# Shaping a nanobody against an Ignisphaera CHAD domain-containing protein

The target, a CHAD domain-containing protein from Ignisphaera: MIEQVNEVIKKLELAVNRHSMRVKQCKKALREYRRGAATDEDVRNSIAKLLRASKAIRKLLEQLNEYSHFDALDGEASERLHLLAFFISEVSVNEELELWHNILTDSNTIIGVEDLHAQLEHLEQLRQLAHKLFDKTKR

The starting nanobody: EVQLVESGGGLVQTGDSLRLSCAASGSTERALLMAWFRQAPGKQRELVARVLIVGYPLYADFAKVRFTISRDTAKQTVYLQMSSLRPEDTAVYYCAVKVGNTRYWGQGTQVTVSS

Predicted starting complex, target first:
């Protein structure tokens, strides 16, 4: 049980790092697209990877929020999770929101996102799951 | 179909504050973003501020310090709080909402700032 939670924390840390990388890759692909150096498929692929990374974080937060024995974690692991939850809600979510903000402002057709409204709501739910986890680990 | 009604404009003096309101009605449940634009005489319409339906406002450089965009989600209403108004802020202010790929516009409200 504790070993499974520690494994999920490690997976969450990797997923958060991957998500940050995918946001940067999307920004690069869109810049290259605007200057004619990238294709629709390049943008679509980068966005698909971002959406998967965003979903992966949510799934891991849902798993972690189902655990009831956070007080059994060692102090280092609990603090890592606490800081990671804060990073997700204050950095990861906002970085992705900023990306969508800029895409919507530029009036370009959004490539690779079938339902952007659902994606924005997903990000708000991601923030709420992270806040909930943050509260559970602040001891 | 979406209807937008702006209000709160008027004639004010340099240094005054003014709060604009924009009420959205119709098929707005799938809205993505709400925004304020302005158009001064002889100039092109320019973005003032925008906010995603889930929050997270962004501002044009000239608005960052003096203007605040906010939302009342219960009333489908977006606001623009303008402070320290200057004569160069004189313009027609337009509300906009983006639903899917479609942008809807209000009729505009006049703001005039005198010396």
């Amino acid at each position: 049980m504790i070993e499974q939670v520690n494994e999920v924390i490690k997976k969450l840390e990797l997923a958060v790092n991957r998500h940050s990388m995918r946001v940067k890759q999307c920004k690069k692909a869109l810049r290259e697209y605007r200057r004619g150096a990238a294709t629709d498929e390049d943008v679509r692929n980068s966005i698909a990877k971002l959406l998967r990374a965003s979903k992966a974080i949510r799934k891991l937060l849902e798993q972690l929020n189902e655990y009831s024995h956070f007080d059994a974690l060692d102090g280092e692991a609990s603090e890592r999770l606490h800081l990671l939850a804060f990073f997700i809600s204050e950095v990861s979510v906002n970085e992705e929101l900023e990306l969508w903000h800029n895409i919507l402002t530029d009036s370009n057709t959004i490539i690779g996102v079938e339902d952007l409204h659902a994606q924005l709501e997903h990000l708000e739910q991601l923030r709420q799951l992270a806040h909930k986890l943050f509260d559970k680990t602040k001891r | 179909e979406v209807q937008l009604v702006e209000s709160g404009g008027g004639l004010v003096q340099t240094g005054d504050s003014l709060r604009l309101s924009c009420a959205a009605s119709g098929s707005t449940e799938r809205a993505l973003l709400m925004a304020w634009f302005r158009q001064a005489p002889g100039k092109q319409r320019e973005l003032v501020a925008r906010v995603l339906i889930v929050g997270y406002p962004l501002y044009a450089d000239f608005a960052k310090v003096r203007f605040t965009i906010s939302r009342d989600t219960a009333k489908q209403t977006v606001y623009l709080q303008m402070s320290s108004l200057r004569p160069e802020d004189t313009a027609v202010y337009y509300c906009a909402v983006k639903v899917g790929n479609t942008r809807y516009w209000g009729q505009g409200t006049q703001v005039t700032v005198s010396s």

The site spans two helical stretches of the target, N94 to D106 and L116 to E124, and the loop between them. Numbering is sequential along each chain and follows no antibody scheme. All structures and effects here are predictions, untested by experiment.

Each mutant is made from the best design so far, called the template, and compared with it. Changes are always in the binder.

## CDR2 and its CDR1 neighbor

P57 in CDR2 only grazes target H101. What's the binding verdict on P57I?

Unfavorable: predicted binding is much weaker. The mutant has no reliable pose, so contacts cannot explain the loss. Proline's rigid ring may help hold CDR2 in shape.

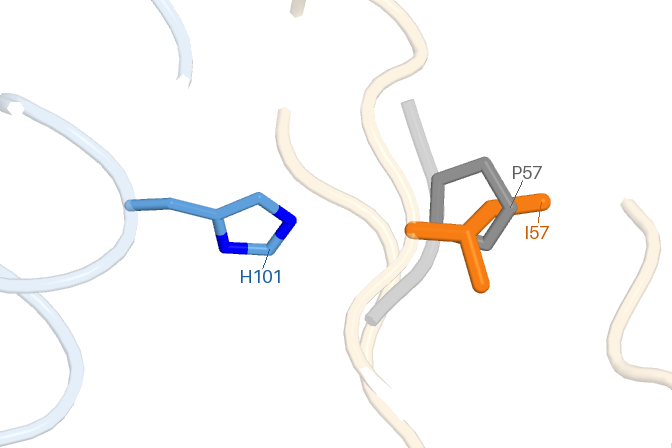
P57I is laid onto the template's pose beside target H101, with the old side chain gray, the new one orange and target residues blue. Throughout, dashed lines are the polar contacts of just the one model drawn; the text follows the consensus of the predictions, so the two can differ.

Binder Y56 lies against target N94, L97, E98 and H101, with a backbone hydrogen bond to H101, which binder L58 also touches. Does Y56M+L58N disrupt association with the target?

No, association is predicted to improve, and this mutant becomes the template. Both new residues keep those contacts. Binder R50 and N101 gain hydrogen bonds to the target backbone at H101 and I110 respectively, and binder V54 reaches target E121, while binder K98 loses its bond to target L104. The interface may settle more favorably, but neither change can be credited alone.

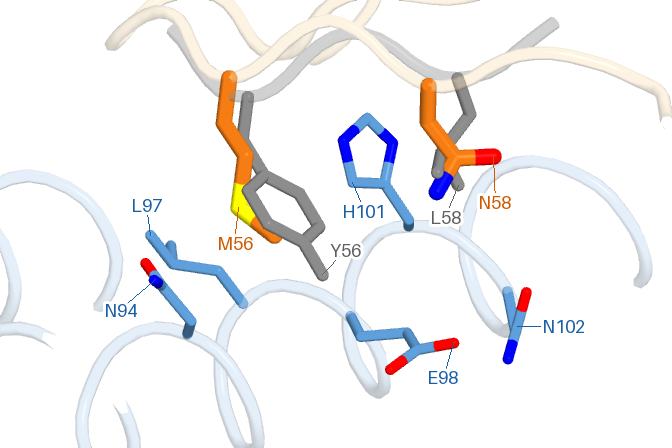
Y56M+L58N is shown with target N94, L97, E98, H101 and N102.

L32 in CDR1 nestles against target L104, L116 and H117, while I53 in CDR2 skims target H117 and L120. Could you tell me whether L32F+I53R improves affinity?

No, predicted affinity drops steeply, and no dependable pose emerges. Either a bulky ring or a new charge near the target's leucines could be responsible.

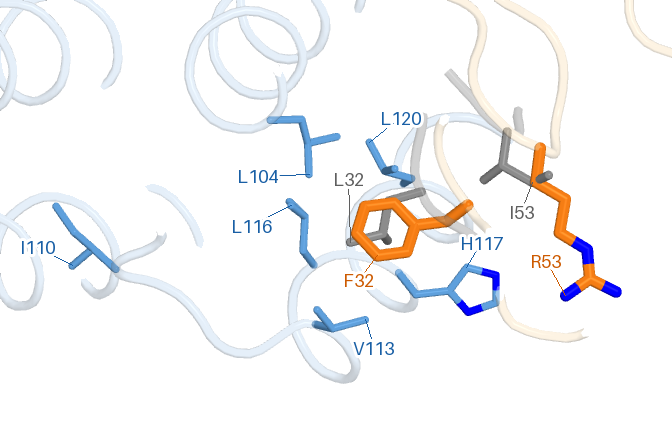
L32F+I53R is shown with target L104, L116, H117 and L120.

## CDR3 and the target's loop

K98 in CDR3 rests on target L104 and hydrogen-bonds to the backbone of S107 and N108. Does K98R make this a better binder?

Yes, a far better one by prediction, and the change is carried forward. R98 keeps those contacts, adds a bond to the backbone of target L104 and touches I110. Arginine's broad guanidinium group probably reaches more carbonyls at this helix end than lysine's single amine can.

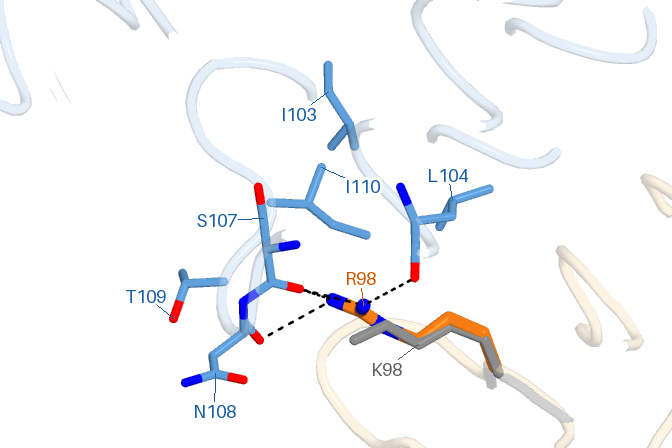
K98R is shown with target L104, S107, N108 and I110.

## CDR1 and CDR2 along the helices

Binder E29 brushes target H117, and binder N58 leans on target H101. Does binding rise after E29K+N58L?

No, computed binding falls sharply. Both positions keep their contacts. Binder R50 loses its bond to the backbone of target H101 but now lies against T105, and binder R30 gains a bond to target H117. These small shifts do not readily explain so large a loss.

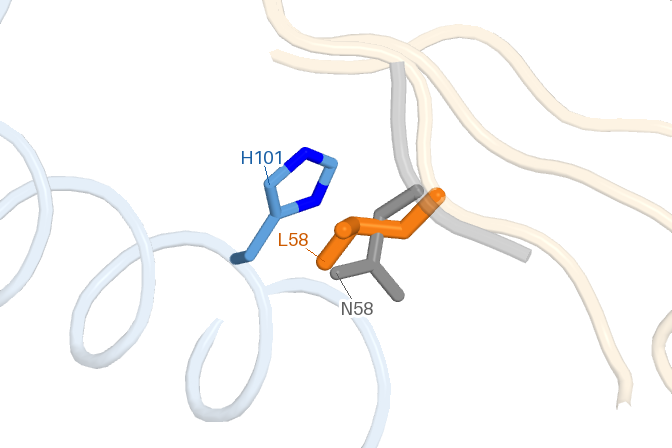
N58L is shown beside target H101.

Binder L52 sits among target L97, H101 and L120. Is the L52I mutant worse at binding than the template?

Yes, it is predicted to be far worse. I52 retains only H101, and binder M56 loses target L97, E98 and its bond to H101. New contacts from binder L47 and I53 do not compensate. Isoleucine branches closer to the backbone, which probably keeps it from bridging the helices.

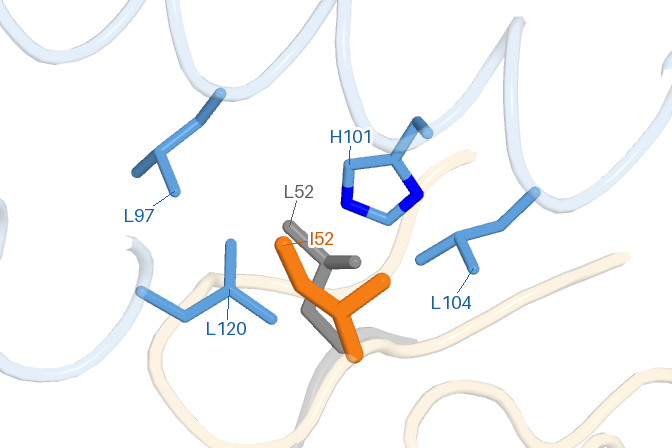
L52I is shown with target L97, H101, L104 and L120.

Binder L32 contacts target L104, L116 and H117. What's the binding verdict on L32Y?

Unfavorable: much weaker binding is expected. Y32 keeps those neighbors and adds target I110, but binder R98 and R103 lose bonds to the target backbone at N108 and L104 respectively. The larger ring may nudge CDR3 out of position.

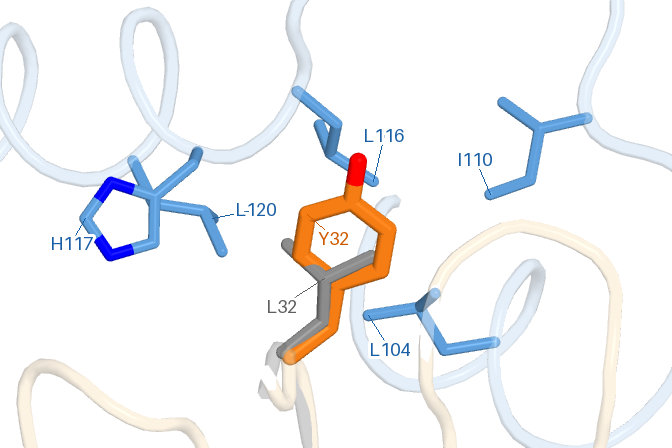
L32Y is shown with target L104, I110, L116 and H117.

Binder R30 forms a salt bridge with target D115 and lies along H117. Does R30G disrupt association?

Yes, modelled association weakens. G30 makes no lasting contact, and binder M56 loses touch with target E98. Losing the charge pair is the likely cost, though glycine may also loosen CDR1.

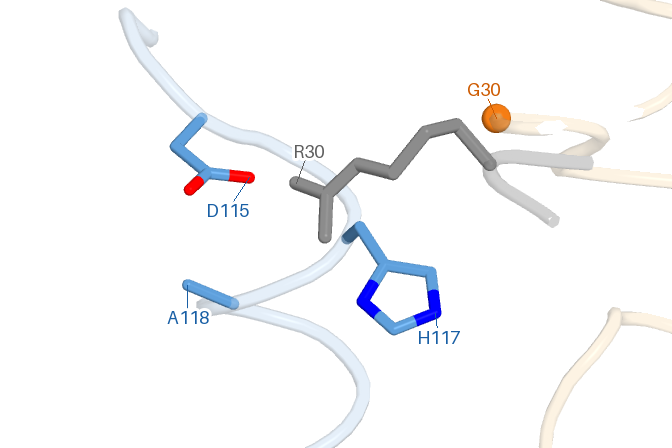
R30G is shown with target D115, H117 and A118.

## Around the rim of the site

R103 in CDR3 hydrogen-bonds to the backbone of target L104 and T105, while binder A31 hardly reaches target H117. Can you say whether A31T+R103N improves affinity?

No, predicted affinity drops greatly. T31 remains marginal and N103 makes no stable contact, while binder R50 loses bonds to target H101 and N102. Asparagine is probably too short to reach the helix end, although A31T may share the blame.

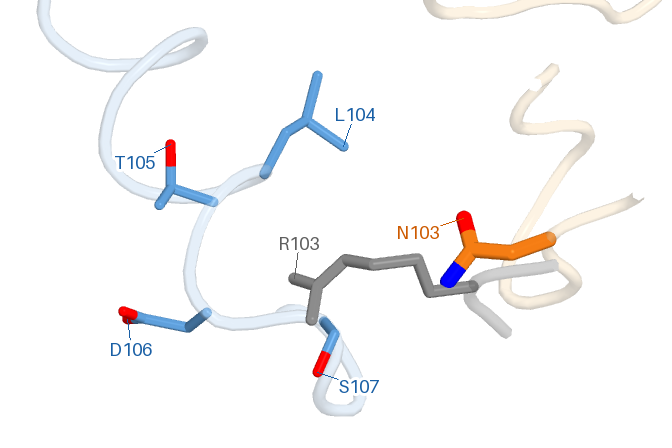
R103N is shown with target L104, T105, D106 and S107.

Binder G100 grazes target I110, and binder R103 holds the backbone of target L104 and T105. Does G100L+R103H make this a better binder?

No, a far worse one is predicted. L100 still only grazes I110, and H103 keeps just the bond to L104. Histidine's shorter reach may matter, as may the loss of glycine's flexibility.

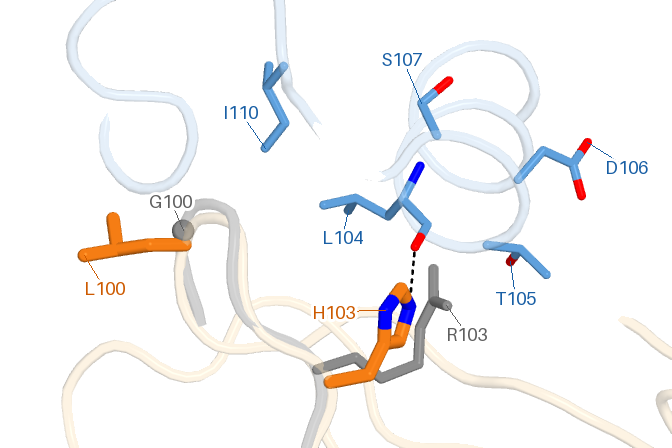
G100L+R103H is shown with target L104, T105 and I110.

Binder E29 skims target H117. Binder M56 touches target N94, L97, E98 and H101, with a backbone bond to H101. Does binding rise after E29K+M56Y?

Yes, predicted binding rises, and both changes enter the template. K29 stays peripheral, and Y56 keeps all of methionine's contacts except E98, so contacts do not explain the gain. Lysine may suit this acidic surface, or tyrosine may cover the helix better. The result also suggests that N58L drove the earlier loss with E29K+N58L.

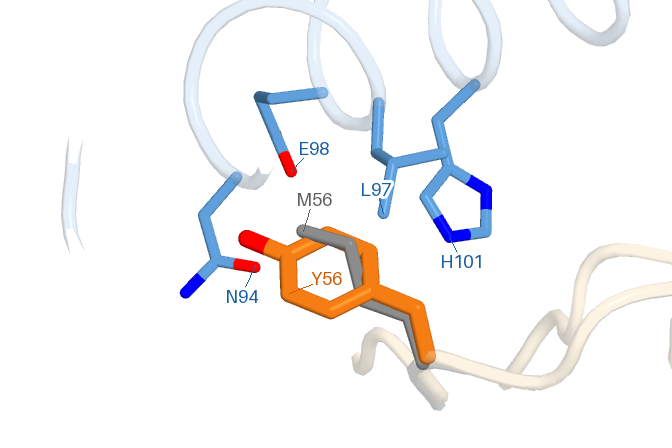
M56Y is shown with target N94, L97, E98 and H101.

Binder R98 bonds to the backbone of target L104, S107 and N108 and touches I110, while binder R103 bonds to that of target L104 and T105. Is R98S+R103D worse at binding than the template?

Yes, it is computed to be far worse, with no trustworthy pose. Both replacements are short, and aspartate's negative charge is likely unwelcome beside the carbonyls ending a helix.

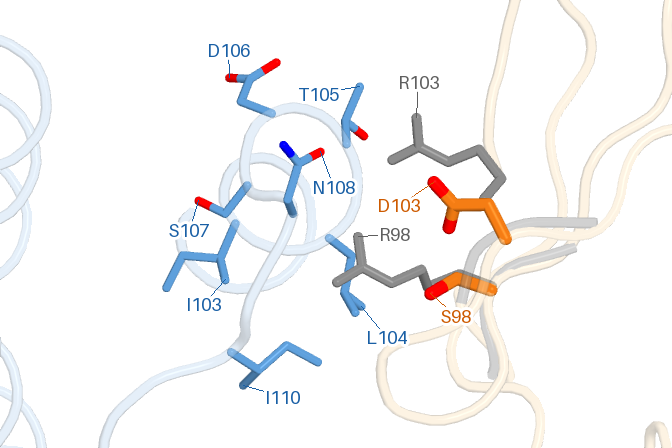
R98S+R103D is laid onto the template's pose near target L104, T105, S107, N108 and I110.

## The surface around target H101

Binder R50 forms a salt bridge with target E98, rests on H101, and hydrogen-bonds to N102, T105 and the H101 backbone. What's the binding verdict on R50N?

Unfavorable: modelled binding is much weaker. N50 still bonds to target H101 and T105 but loses E98 and N102. Binder N58 and R103 also lose bonds, to target E98 and T105 respectively. Arginine's length and charge appear to tie this polar network together.

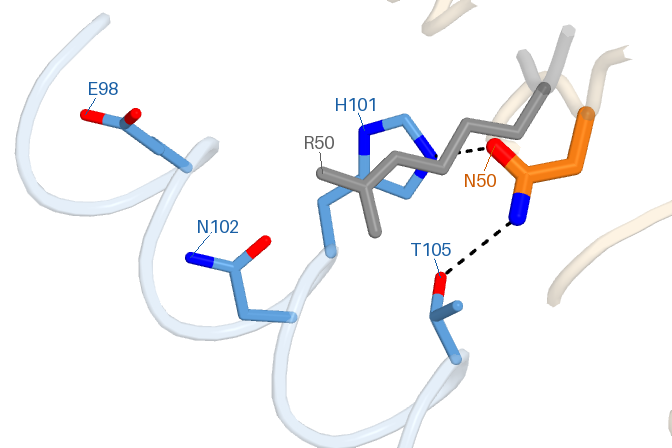
R50N is shown with target E98, H101, N102 and T105.

Binder L52 meets target L97, H101 and L120, while binder R98 engages target L104, S107, N108 and I110. Does L52Y+R98K disrupt association?

Yes, severe disruption is predicted, and the pose becomes uncertain. R98K undoes an earlier gain, and tyrosine may crowd the space between the helices, but their shares cannot be separated.

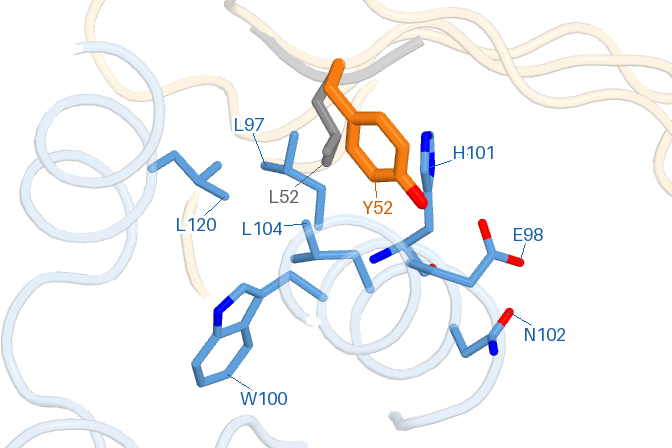
L52Y is laid onto the template's pose among target L97, H101, L104 and L120.

Binder R50 links target E98, H101, N102 and T105, whereas binder I53 just brushes target H117 and L120. Could you tell me whether R50L+I53T improves affinity?

No, expected affinity drops heavily, and no convincing pose remains. Leucine cannot make arginine's polar bonds, which is a plausible cause, though I53T may contribute.

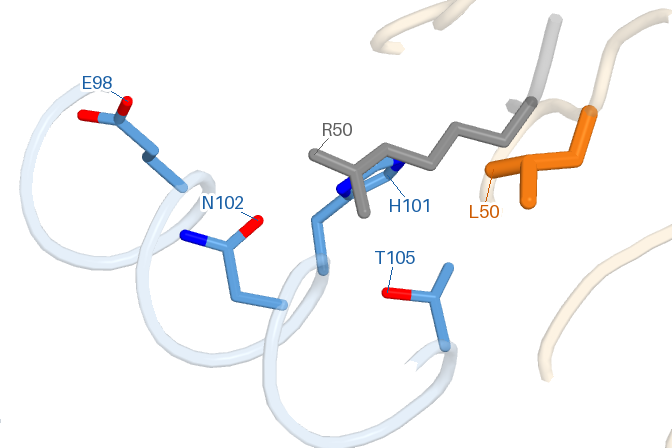
R50L is shown with target E98, H101, N102 and T105.

## The patch around target L116

Binder L32 lies against target L104, L116 and H117. Does L32I make this a better binder?

No, predicted binding is about the same, so the template stays. I32 trades target L104 for L120. Binder V54 gains a backbone bond to target R127, while binder R50 loses its links to target E98 and N102. Gains and losses may roughly cancel.

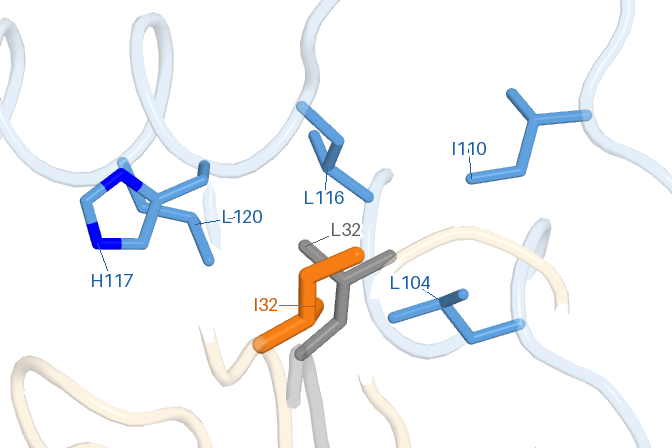
L32I is shown with target L104, L116, H117 and L120.

Binder R30 pairs with target D115 and touches H117, and binder L32 meets target L104, L116 and H117. Does binding rise after R30K+L32F?

No, computed binding falls steeply. K30 touches target H117 and makes a backbone bond to it, but loses the salt bridge. F32 adds target I110, while binder L52 loses target L120. Either change could be costly, though every mutant with a ring at position 32 fares badly.

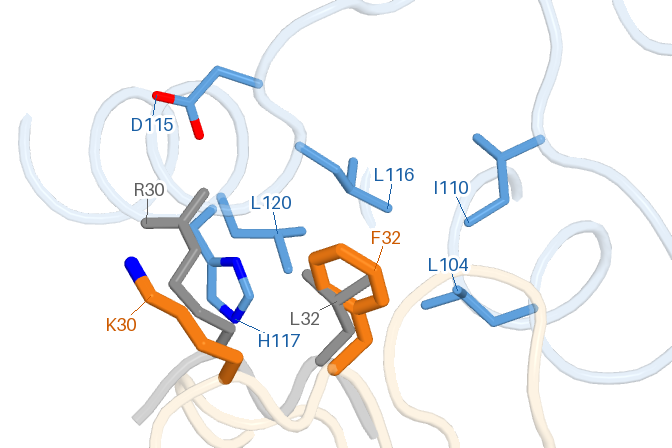
R30K+L32F is shown with target L104, I110, D115, L116 and H117.

## The whole interface

The best design carries E29K+L58N+K98R, with Y56 restored, and is predicted to bind far better than the starting nanobody, through a confidently modelled interface.

Its sequence: EVQLVESGGGLVQTGDSLRLSCAASGSTKRALLMAWFRQAPGKQRELVARVLIVGYPNYADFAKVRFTISRDTAKQTVYLQMSSLRPEDTAVYYCAVRVGNTRYWGQGTQVTVSS

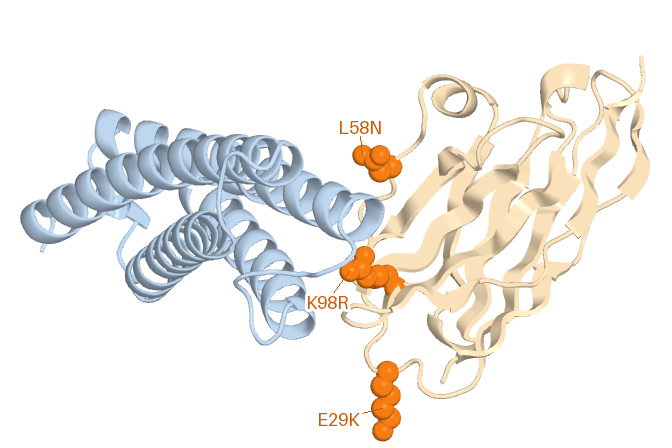
The final complex shows the target in pale blue and the binder in pale orange, with side chains that differ from the start as orange spheres.

The predictions favor long, positive hydrogen-bond donors at the polar parts of this site. Binder R98 and R103 hold the target backbone where helix turns into loop, binder R50 spans target E98 to T105, and binder R30 pairs with target D115.

Between these anchors, they favor medium-sized aliphatic side chains on the binder: leucine at 52 and leucine or isoleucine at 32, supported by L33 and V54. Binder Y56 covers the helix around target L97, and a small polar asparagine appears to suit position 58. Binder K29 is peripheral, and its own contribution is unresolved.

They argue against shortening the arginines, placing aromatic rings at 32, putting isoleucine at 52 or 57, and probably putting tyrosine at 52.